The target is a DUF1835 domain-containing protein from Algoriphagus.

Target sequence: MLHVLNGDSLADSFPASILGNIAIVRECLVDGPVNAESIDELAVIRAKYLSKTYPEASQADYNTHVIPDLEKILTATSATQVYLWFENDLFCQVNLWFVVNLLKHHKGQLYLVSPTTDIIEGFGGMNELQLEQAYRDALPLTPNERHILSDMWKLYQRPDVAEALTLSKQVSPELPFLYPAVQAWKDSIPHGDYLGKPKEGLKEIAAQLDTDDFGKIFRAFHIKYAIYGYGDLQVKRLWEELKSEKVKK

Starting minibinder sequence: MKVRIKSKSKVRVIFDSEAGSKFVDVNGGEKIAEVADDGYEYVPSPLWSGDSVRSIKVEVERID

The two are predicted to dock like this:
């Protein structure tokens, strides 16, 4: 069986008792352009965007760290059972939609592993016994649920949030996390004077705290806007854009 | 205080004080840092780790 993990941190703590091959999704597809007609085109677009936007990154780093584990997913044996370890925040959800789309023709059963609702940090707050229990409680995805999650990726690429909201409601009882994530995506879209929830939230936080200390601003954002799952580099970029005259045009 | 921070993955840990926030980056392995004793916030670097901020697991130990 194959375990698909969202990020290195879960892989670092992954229980040795849980057997199978591991593929780590090392992407932040919630951040930047994703409109591409093929996986090869997407990889070019993503490597270029991330290396231009984040000075410590290089395009070679993308090819070395991201691509090989995506290849493990693409080359999985057709009958292999696949366990998808993804949290409910938008960051993780966009990566999940992408992975389920990569697996849209896979013949083996897909399982969704979710963190417990009692752990605010998601998988990062879970010990080995709790991770083993989450594995045992994994949800087998029905063909309809796989189809909807796969289509979410296409709707994200287009983008079409209105159709994404409609589809997310169709599986609300079975996949209760999906609608909140799509709602967060919708709320992030600027219109008129509205800058989108992340930037509006940063503006409110900075005013309330009366500070320019990014660490304090990010900490408040991380707590209040946890549904986004954004890391400090994404939030810092949004904060810098908000502070520059180019953001206010 | 002095702390030892361990992680196999790339992480950034935030420590608060009255003087301001301090970011400590660990790029696989461990790092010793002098920090305020206010608490911890855990964030990933998005670069090539793939972590959302909610998925971070970091070991932090006071050593003084």
């Amino acid at each position: 069986m194959l375990h698909v993990l969202n990020g290195d941190s879960l892989a670092d703590s992954f229980p040795a008792s849980i057997l199978g091959n591991i593929a780590i999704v090392r992407e932040c597809l919630v951040d930047g352009p994703v409109n591409a007609e093929s996986i090869d085109e997407l990889a070019v677009i993503r490597a270029k965007y991330l290396s231009k936007t984040y000075p410590e990154a290089s395009q070679a780093d993308y090819n070395t760290h991201v691509i090989p584990d995506l290849e493990k997913i693409l080359t999985a044996t057709s009958a292999t059972q696949v366990y998808l370890w993804f949290e409910n925040d938008l960051f993780c959800q966009v990566n999940l939609w992408f992975v389920v789309n990569l697996l849209k023709h896979h013949k083996g059963q897909l399982y969704l592993v979710s963190p417990t609702t009692d752990i605010i940090e998601g998988f990062g707050g879970m010990n080995e016994l709790q991770l083993e229990q989450a594995y045992r409680d994994a949800l087998p995805l029905t063909p309809n649920e796989r189809h909807i999650l796969s289509d979410m990726w296409k709707l994200y690429q287009r983008p079409d949030v209105a159709e994404a909201l409609t589809l997310s409601k169709q599986v609300s009882p079975e996949l209760p996390f999906l609608y909140p994530a799509v709602q967060a995506w919708k709320d992030s879209i600027p219109h008129g004077d509205y800058l989108g929830k992340p930037k509006e939230g940063l503006k409110e936080i900075a005013a309330q705290l009366d500070t320019d200390d990014f660490g304090k601003i990010f900490r408040a954002f991380h707590i209040k806007y946890a549904i986004y799952g954004y890391g400090d580099l994404q939030v810092k970029r949004l904060w810098e854009e908000l502070k520059s005259e180019k953001v206010k045009k | 205080m002095k702390v030892r921070i361990k992680s196999k993955s790339k992480v950034r840990v935030i420590f608060d004080s009255e003087a301001g926030s301090k970011f400590v980056d660990v790029n696989g392995g461990e790092k010793i840092a002098e920090v305020a004793d206010d608490g911890y916030e855990y964030v990933p670097s998005p670069l090539w780790s793939g972590d959302s901020v909610r998925s971070i697991k970091v070991e932090v130990e006071r050593i003084d």

All structures and effects described here are computed, not measured by experiment.

The first mutant, Arg54Pro, replaces a binder loop residue that only grazes target Glu87, Ile120 and nearby glycines. The predicted call is that binding is down, and the starting design remains the incumbent. No reliable pose emerges; proline may restrict the loop, and it removes a backbone hydrogen-bond donor.

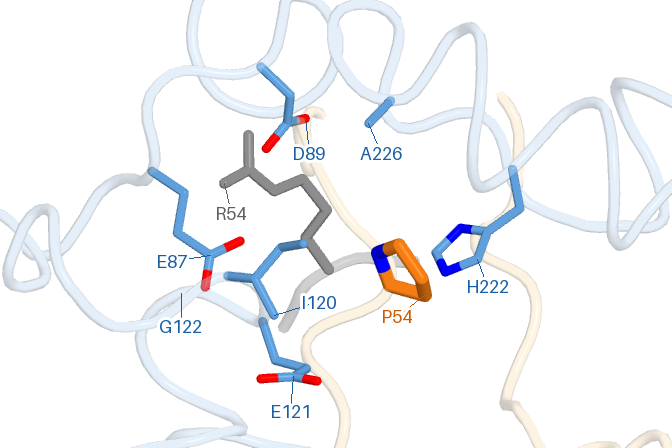
Arg54Pro laid onto the earlier pose near target Glu87, Ile120 and His222, with the old side chain gray, the new one orange and target residues blue. Here and below, any dashes link polar atoms that lie close in one sampled model; the text counts only contacts that most of the models share.

In Ser9His/Glu41Trp/Ser45Tyr, binder Ser9 skims the target's own Ser9, Ser45 skims target Asp232 and Leu233, and Glu41 has no stable partner. The change is predicted to hurt binding and is dropped. The pose is again uncertain, so crowding by the larger rings is only a guess.

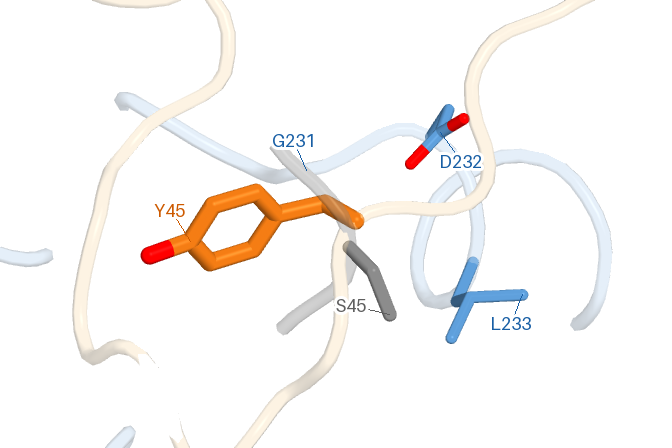
Ser45Tyr beside target Gly231, Asp232 and Leu233.

Glu41Ser shortens that same unpartnered strand residue. The computed binding outlook is strongly positive, and this mutant becomes the incumbent. The serine merely brushes target Arg219, but the binder shifts, its Asp16 pairing with target Lys216 as its Leu47 leaves target Tyr54 and Ala57. The gain probably comes from this repositioning.

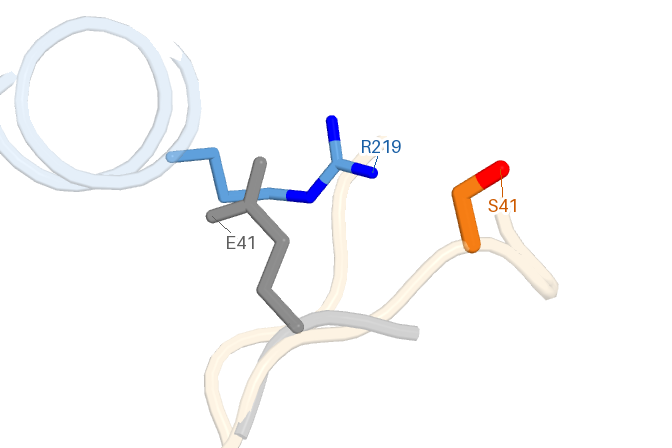
Glu41Ser near target Arg219, with the old binder laid onto the new pose.

Arg54His alters a loop residue that now lies against target Glu87, Ile120 and Ala226 and hydrogen-bonds to target His222 and the backbone of Phe123 and Gly124. Predicted affinity turns out much lower, and arginine stays. Histidine reaches target Asp89 and Ile119 but loses Glu87, His222 and Phe123. The pose also moves, breaking the salt bridge to target Lys216, so the cost may be spread across the interface.

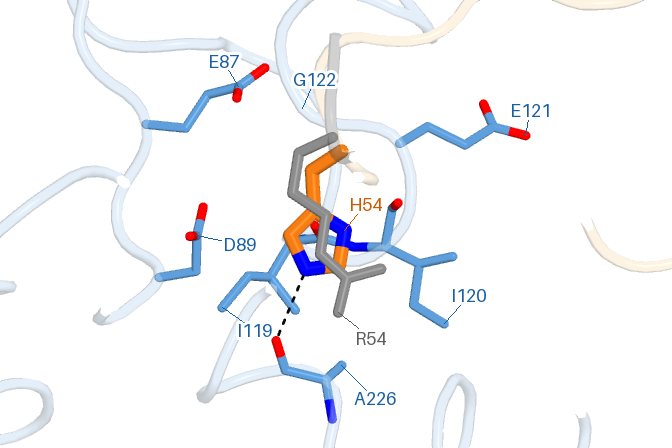
Arg54His among target Glu87, Asp89, Ile119, Ile120 and Ala226.

Ser21Thr adds a methyl group to a strand residue hydrogen-bonded to target Asp213 and the backbone of Gly215. In a word, the prediction is worse, and by a wide margin, so serine is retained. Threonine makes no lasting contact and the binder shifts, suggesting that this close approach leaves no room for a branched side chain.

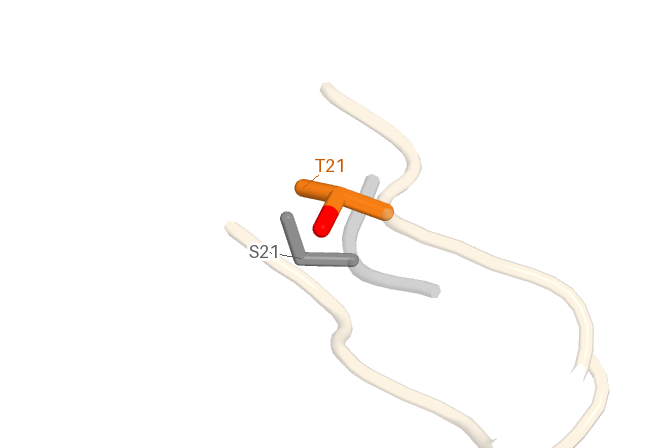
Ser21Thr, with the old binder laid onto the new pose and no target residue near enough to draw.

Ser41Asp/Ser49Pro changes the serine near target Arg219 and a loop serine that rests on target Tyr54 and bonds through its backbone to Gln234. Modelled binding is tentatively improved, and both edits enter the incumbent. Binder Asp41 forms a salt bridge with target Arg219, while Pro49 keeps the old contacts and adds target Ala57 and Leu233. Charge pairing and nonpolar packing could each contribute.

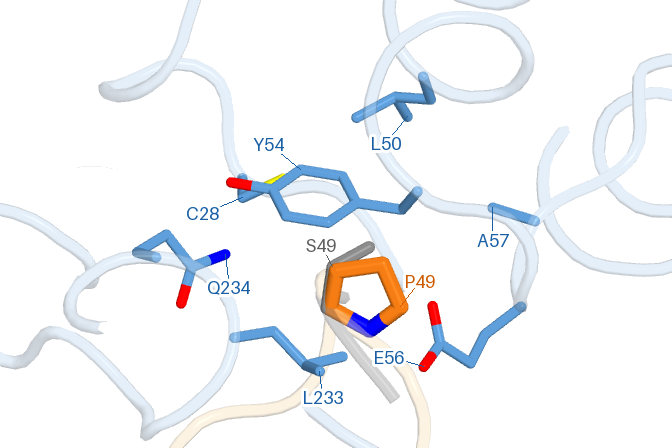
Ser49Pro among target Tyr54, Ala57, Leu233 and Gln234.

Arg54His is tried on this new background, where the arginine still contacts target Glu87, Ile120, His222 and Ala226. The computed call is that binding is flat, and the incumbent stands. Histidine gives up target His222 and gains Asp89, this time preserving Glu87 and Phe123. The effect of this edit evidently depends on the rest of the binder.

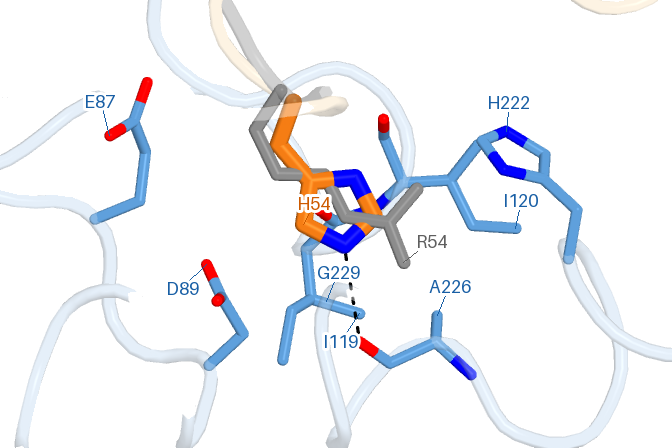
Arg54His near target Glu87, Asp89, Ile120, His222 and Ala226.

In Asp16Glu/Phe23Pro/Leu47Ile, binder Asp16 pairs with target Lys216 and Arg219, Phe23 covers target Phe214 and Gly215, and Leu47 grazes target Glu56 and Leu233. The change is predicted to be neutral for binding and is not adopted. Glutamate keeps the Arg219 salt bridge, proline loses contact, and isoleucine stays peripheral. A new backbone bond from binder Glu18 to target Lys216 may offset the losses.

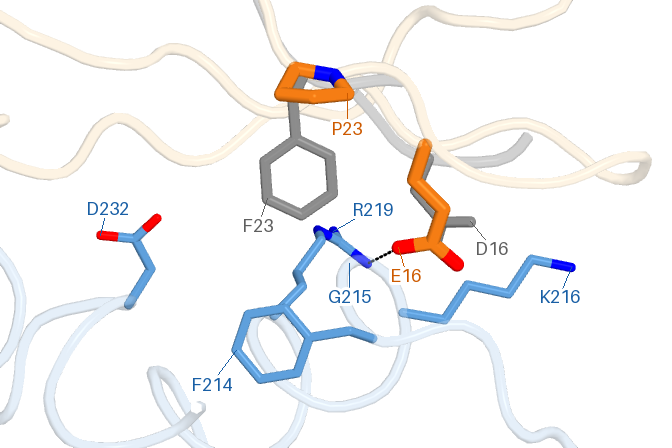
Asp16Glu/Phe23Pro near target Phe214, Gly215, Lys216 and Arg219.

Lys57Tyr replaces a loop lysine that touches target Ser13 and hydrogen-bonds to the backbone of target Gly124 and Met126. The modelled outlook for binding is likely neutral, and lysine remains. Tyrosine only leans on Gly124, which suggests that the lysine's hydrogen bonds contribute little.

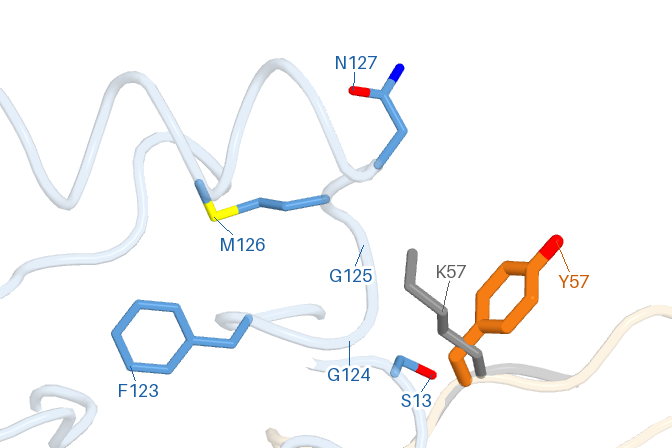
Lys57Tyr beside target Ser13, Gly124 and Met126.

Asp16Asn/Gly39Ala/Arg54His alters the aspartate paired with target Lys216 and Arg219, a loop glycine without stable contacts, and the arginine beside target Ile120 and His222. Computed affinity turns out higher, and all three edits are carried forward. Binder Asn16 trades its salt bridges for a bond to the target Lys216 backbone, Ala39 makes no steady contact, and His54 again adds target Asp89. Since Arg54His alone was neutral on this background, the gain presumably needs at least one of the other edits.

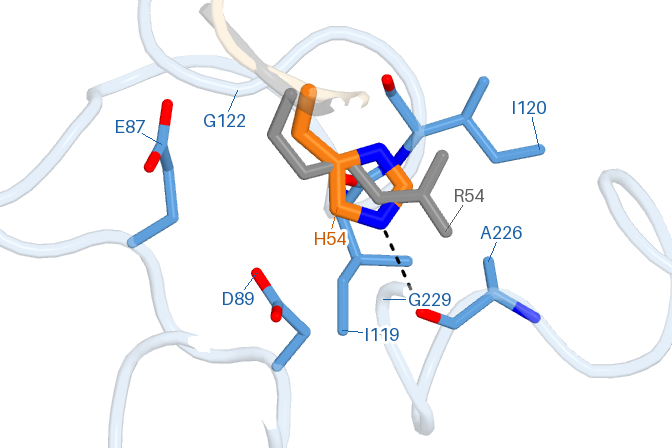
Arg54His among target Glu87, Asp89, Ile119, Ile120 and Ala226.

In Ser45Gly/Ser55Asp, binder Ser45 lies on target Phe218 and hydrogen-bonds to Asp232, while binder Ser55 lies on target Ser9 and Leu10 and hydrogen-bonds to Glu87. Summed up in a word, predicted binding is worse, and both serines stay. Glycine all but loses contact, and aspartate bonds to Glu87 through its backbone instead. The missing hydroxyls, or an acid placed near target Glu87, could be responsible.

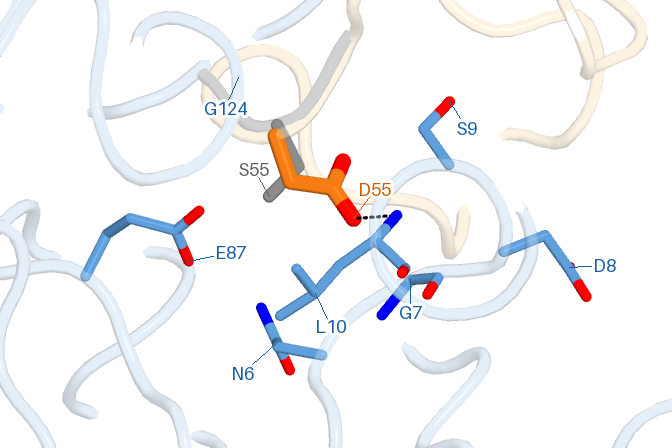
Ser55Asp near target Ser9, Leu10 and Glu87.

Ser9Ala/Ser45Ala removes the hydroxyls that bond to target Asp12 and Asp232, respectively. Modelled binding is tentatively reduced, and the incumbent is unchanged. Both alanines keep their packing but lose the hydrogen bonds, and binder Asp51 loosens its hold on target Gly7 to Ser9. The polar contacts appear to matter, although their shares cannot be separated.

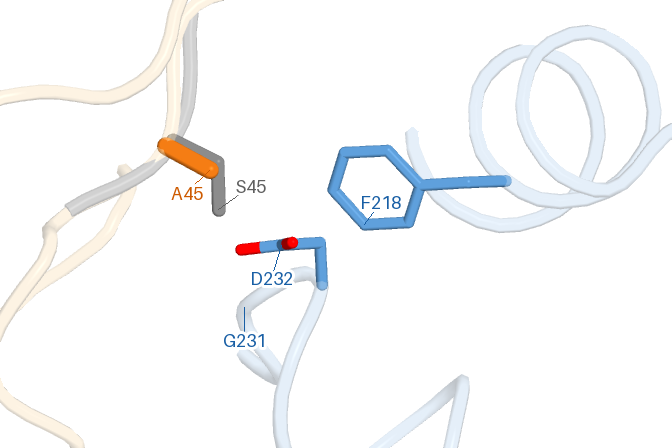
Ser45Ala beside target Phe218, Gly231 and Asp232.

Leu47Met changes a loop residue at the fringe of target Glu56 and Leu233. The call from the computation is that binding is flat, so leucine stays. Methionine is just as marginal, consistent with a position that does little at the interface.

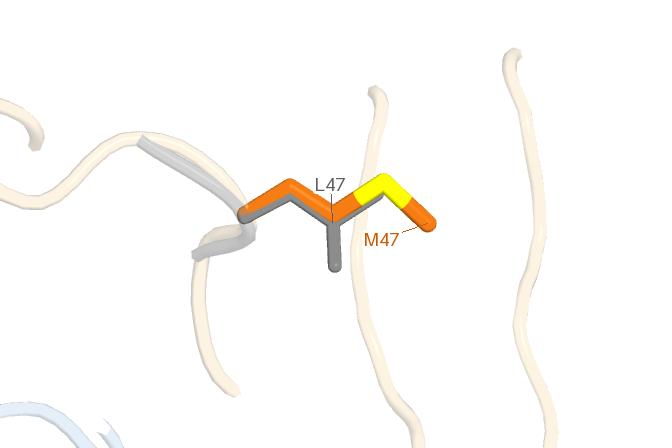
Leu47Met, with no target residue close enough to be drawn.

Leu47Thr/Pro49Val/Val53Asp alters that leucine, the proline against target Tyr54, Ala57 and Leu233, and a valine lying along target Gly229, Tyr230 and Gly231. The change is predicted to hurt binding severely and is discarded. Threonine remains peripheral, Val49 exchanges target Ala57 for Cys28, and Asp53 bonds to target His222 but leaves Gly229. Burying a charge in place of valine is a plausible cause, as is losing proline's rigidity.

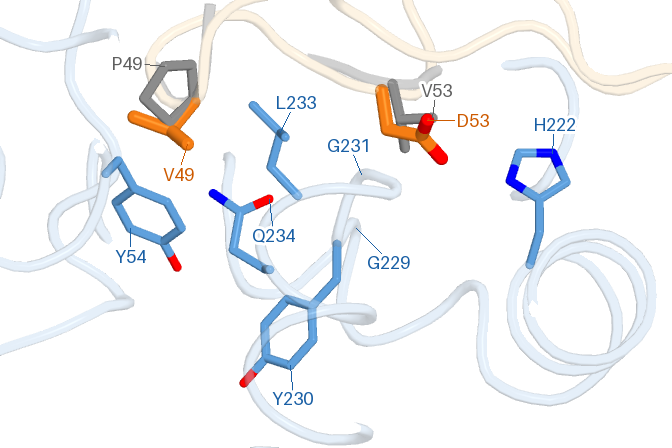
Pro49Val/Val53Asp near target Tyr54, His222, Tyr230 and Leu233.

Ser55Asn/Lys57Leu replaces the serine bonded to target Glu87 and the lysine bonded to target Gly124 and Met126. The predicted binding outlook is likely negative, and neither edit is kept. Asparagine retains Glu87 and reaches target Asn6, while leucine makes only a backbone bond to target Ser9. Binder Ser9 and Asp51 lose their bonds to target Asp12 and Asp8, so the larger residue at position 55 may be displacing its neighbours.

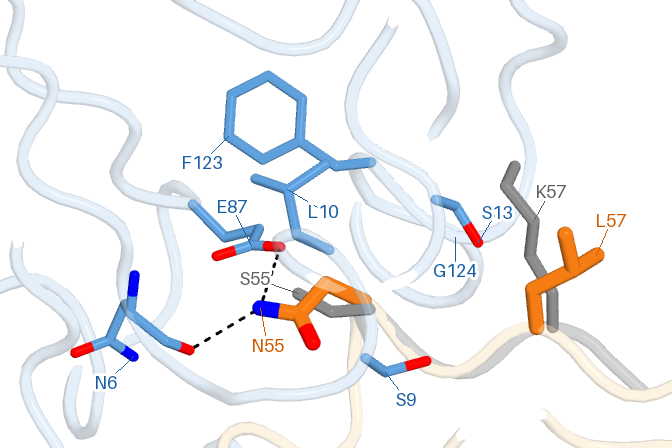
Ser55Asn/Lys57Leu among target Asn6, Ser9, Glu87 and Gly124.

In Gly50Glu/His54Asn/Ser55Leu, binder Gly50 skirts target Val25 to Cys28, His54 sits among target Glu87, Asp89, Ile119, Ile120 and Ala226, and Ser55 bonds to target Glu87. Affinity is computed to be lower, and the incumbent holds. Glutamate reaches target His65, but asparagine loses Glu87 and Ala226, and leucine packs against Glu87 without bonding to it. Poorer filling at position 54 and lost polarity at 55 may outweigh the new contacts.

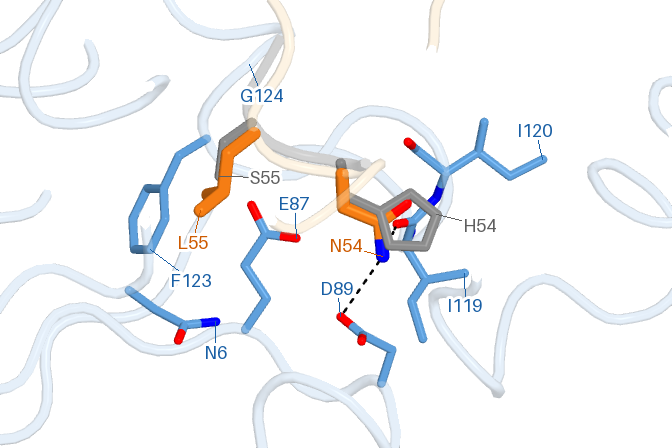
His54Asn/Ser55Leu among target Glu87, Asp89, Ile120 and Phe123.

Lys57Arg keeps the charge of the residue touching target Ser13, Gly124 and Met126. In a word, the prediction is neutral, and lysine is retained. Arginine reproduces the hydrogen bonds to the target backbone without the packing, another sign that this position is permissive.

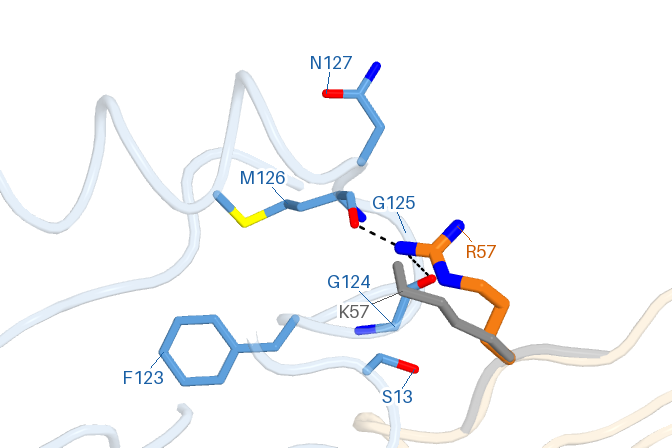
Lys57Arg beside target Ser13, Gly124 and Met126.

Ser9Asp/Glu18Gln/Asp41Gln changes the binder's partners for target Asp12, Lys216 and Arg219, respectively. Modelled binding appears sharply reduced, and the mutant is set aside. Binder Asp9 brings like charge close to target Asp12, Gln18 keeps its backbone bond, and Gln41 makes a hydrogen bond in place of the salt bridge. Repulsion and weaker charge pairing probably act together.

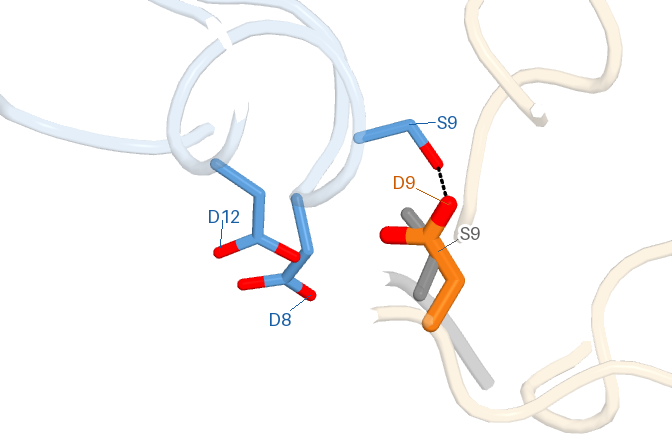
Ser9Asp near target Asp8, Ser9 and Asp12.

The best design overall is the incumbent established by Asp16Asn/Gly39Ala/Arg54His, which also carries Asp41 and Pro49. It has a confidently modelled interface and is predicted to bind far better than the starting design.

Final minibinder sequence: MKVRIKSKSKVRVIFNSEAGSKFVDVNGGEKIAEVADDAYDYVPSPLWPGDSVHSIKVEVERID

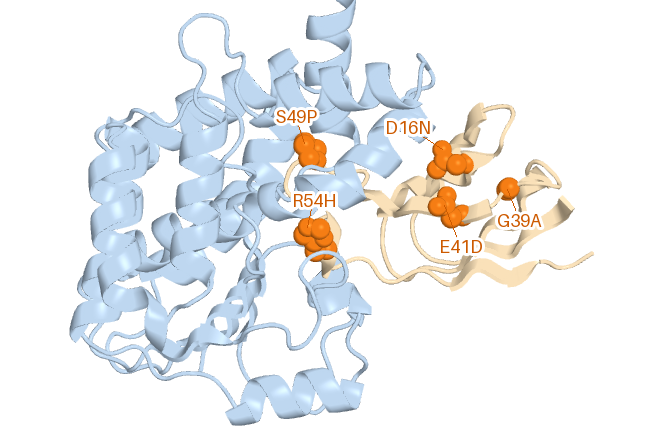
The whole final complex, with the target pale blue, the binder pale orange and side chains that differ from the start shown as orange spheres.

The predictions favor a binder that combines close-fitting strands with a well-seated loop. On the strands, the clearest preference is for unbranched Ser21 against target Asp213 and Gly215. A short residue suits binder position 41, with aspartate able to pair with target Arg219. Binder Ser45 and Arg12, the latter never varied, hold target Asp232.

In the loop, the favored arrangement places Pro49 against target Tyr54, Ala57 and Leu233, nonpolar Val53 along target Gly229 to Gly231, and histidine or arginine at position 54 beside target Ile120 and Ala226. Small hydroxyl side chains at binder positions 9 and 55 suit target Asp12 and Glu87. Several of these preferences rest on combined edits and remain inferences, while positions 47 and 57 tolerate the single edits tried.

The predictions argue against threonine at binder position 21 and proline at 54 and, less directly, against acids at 9, 53 or 55, larger residues at 55, and replacing the serine at 45.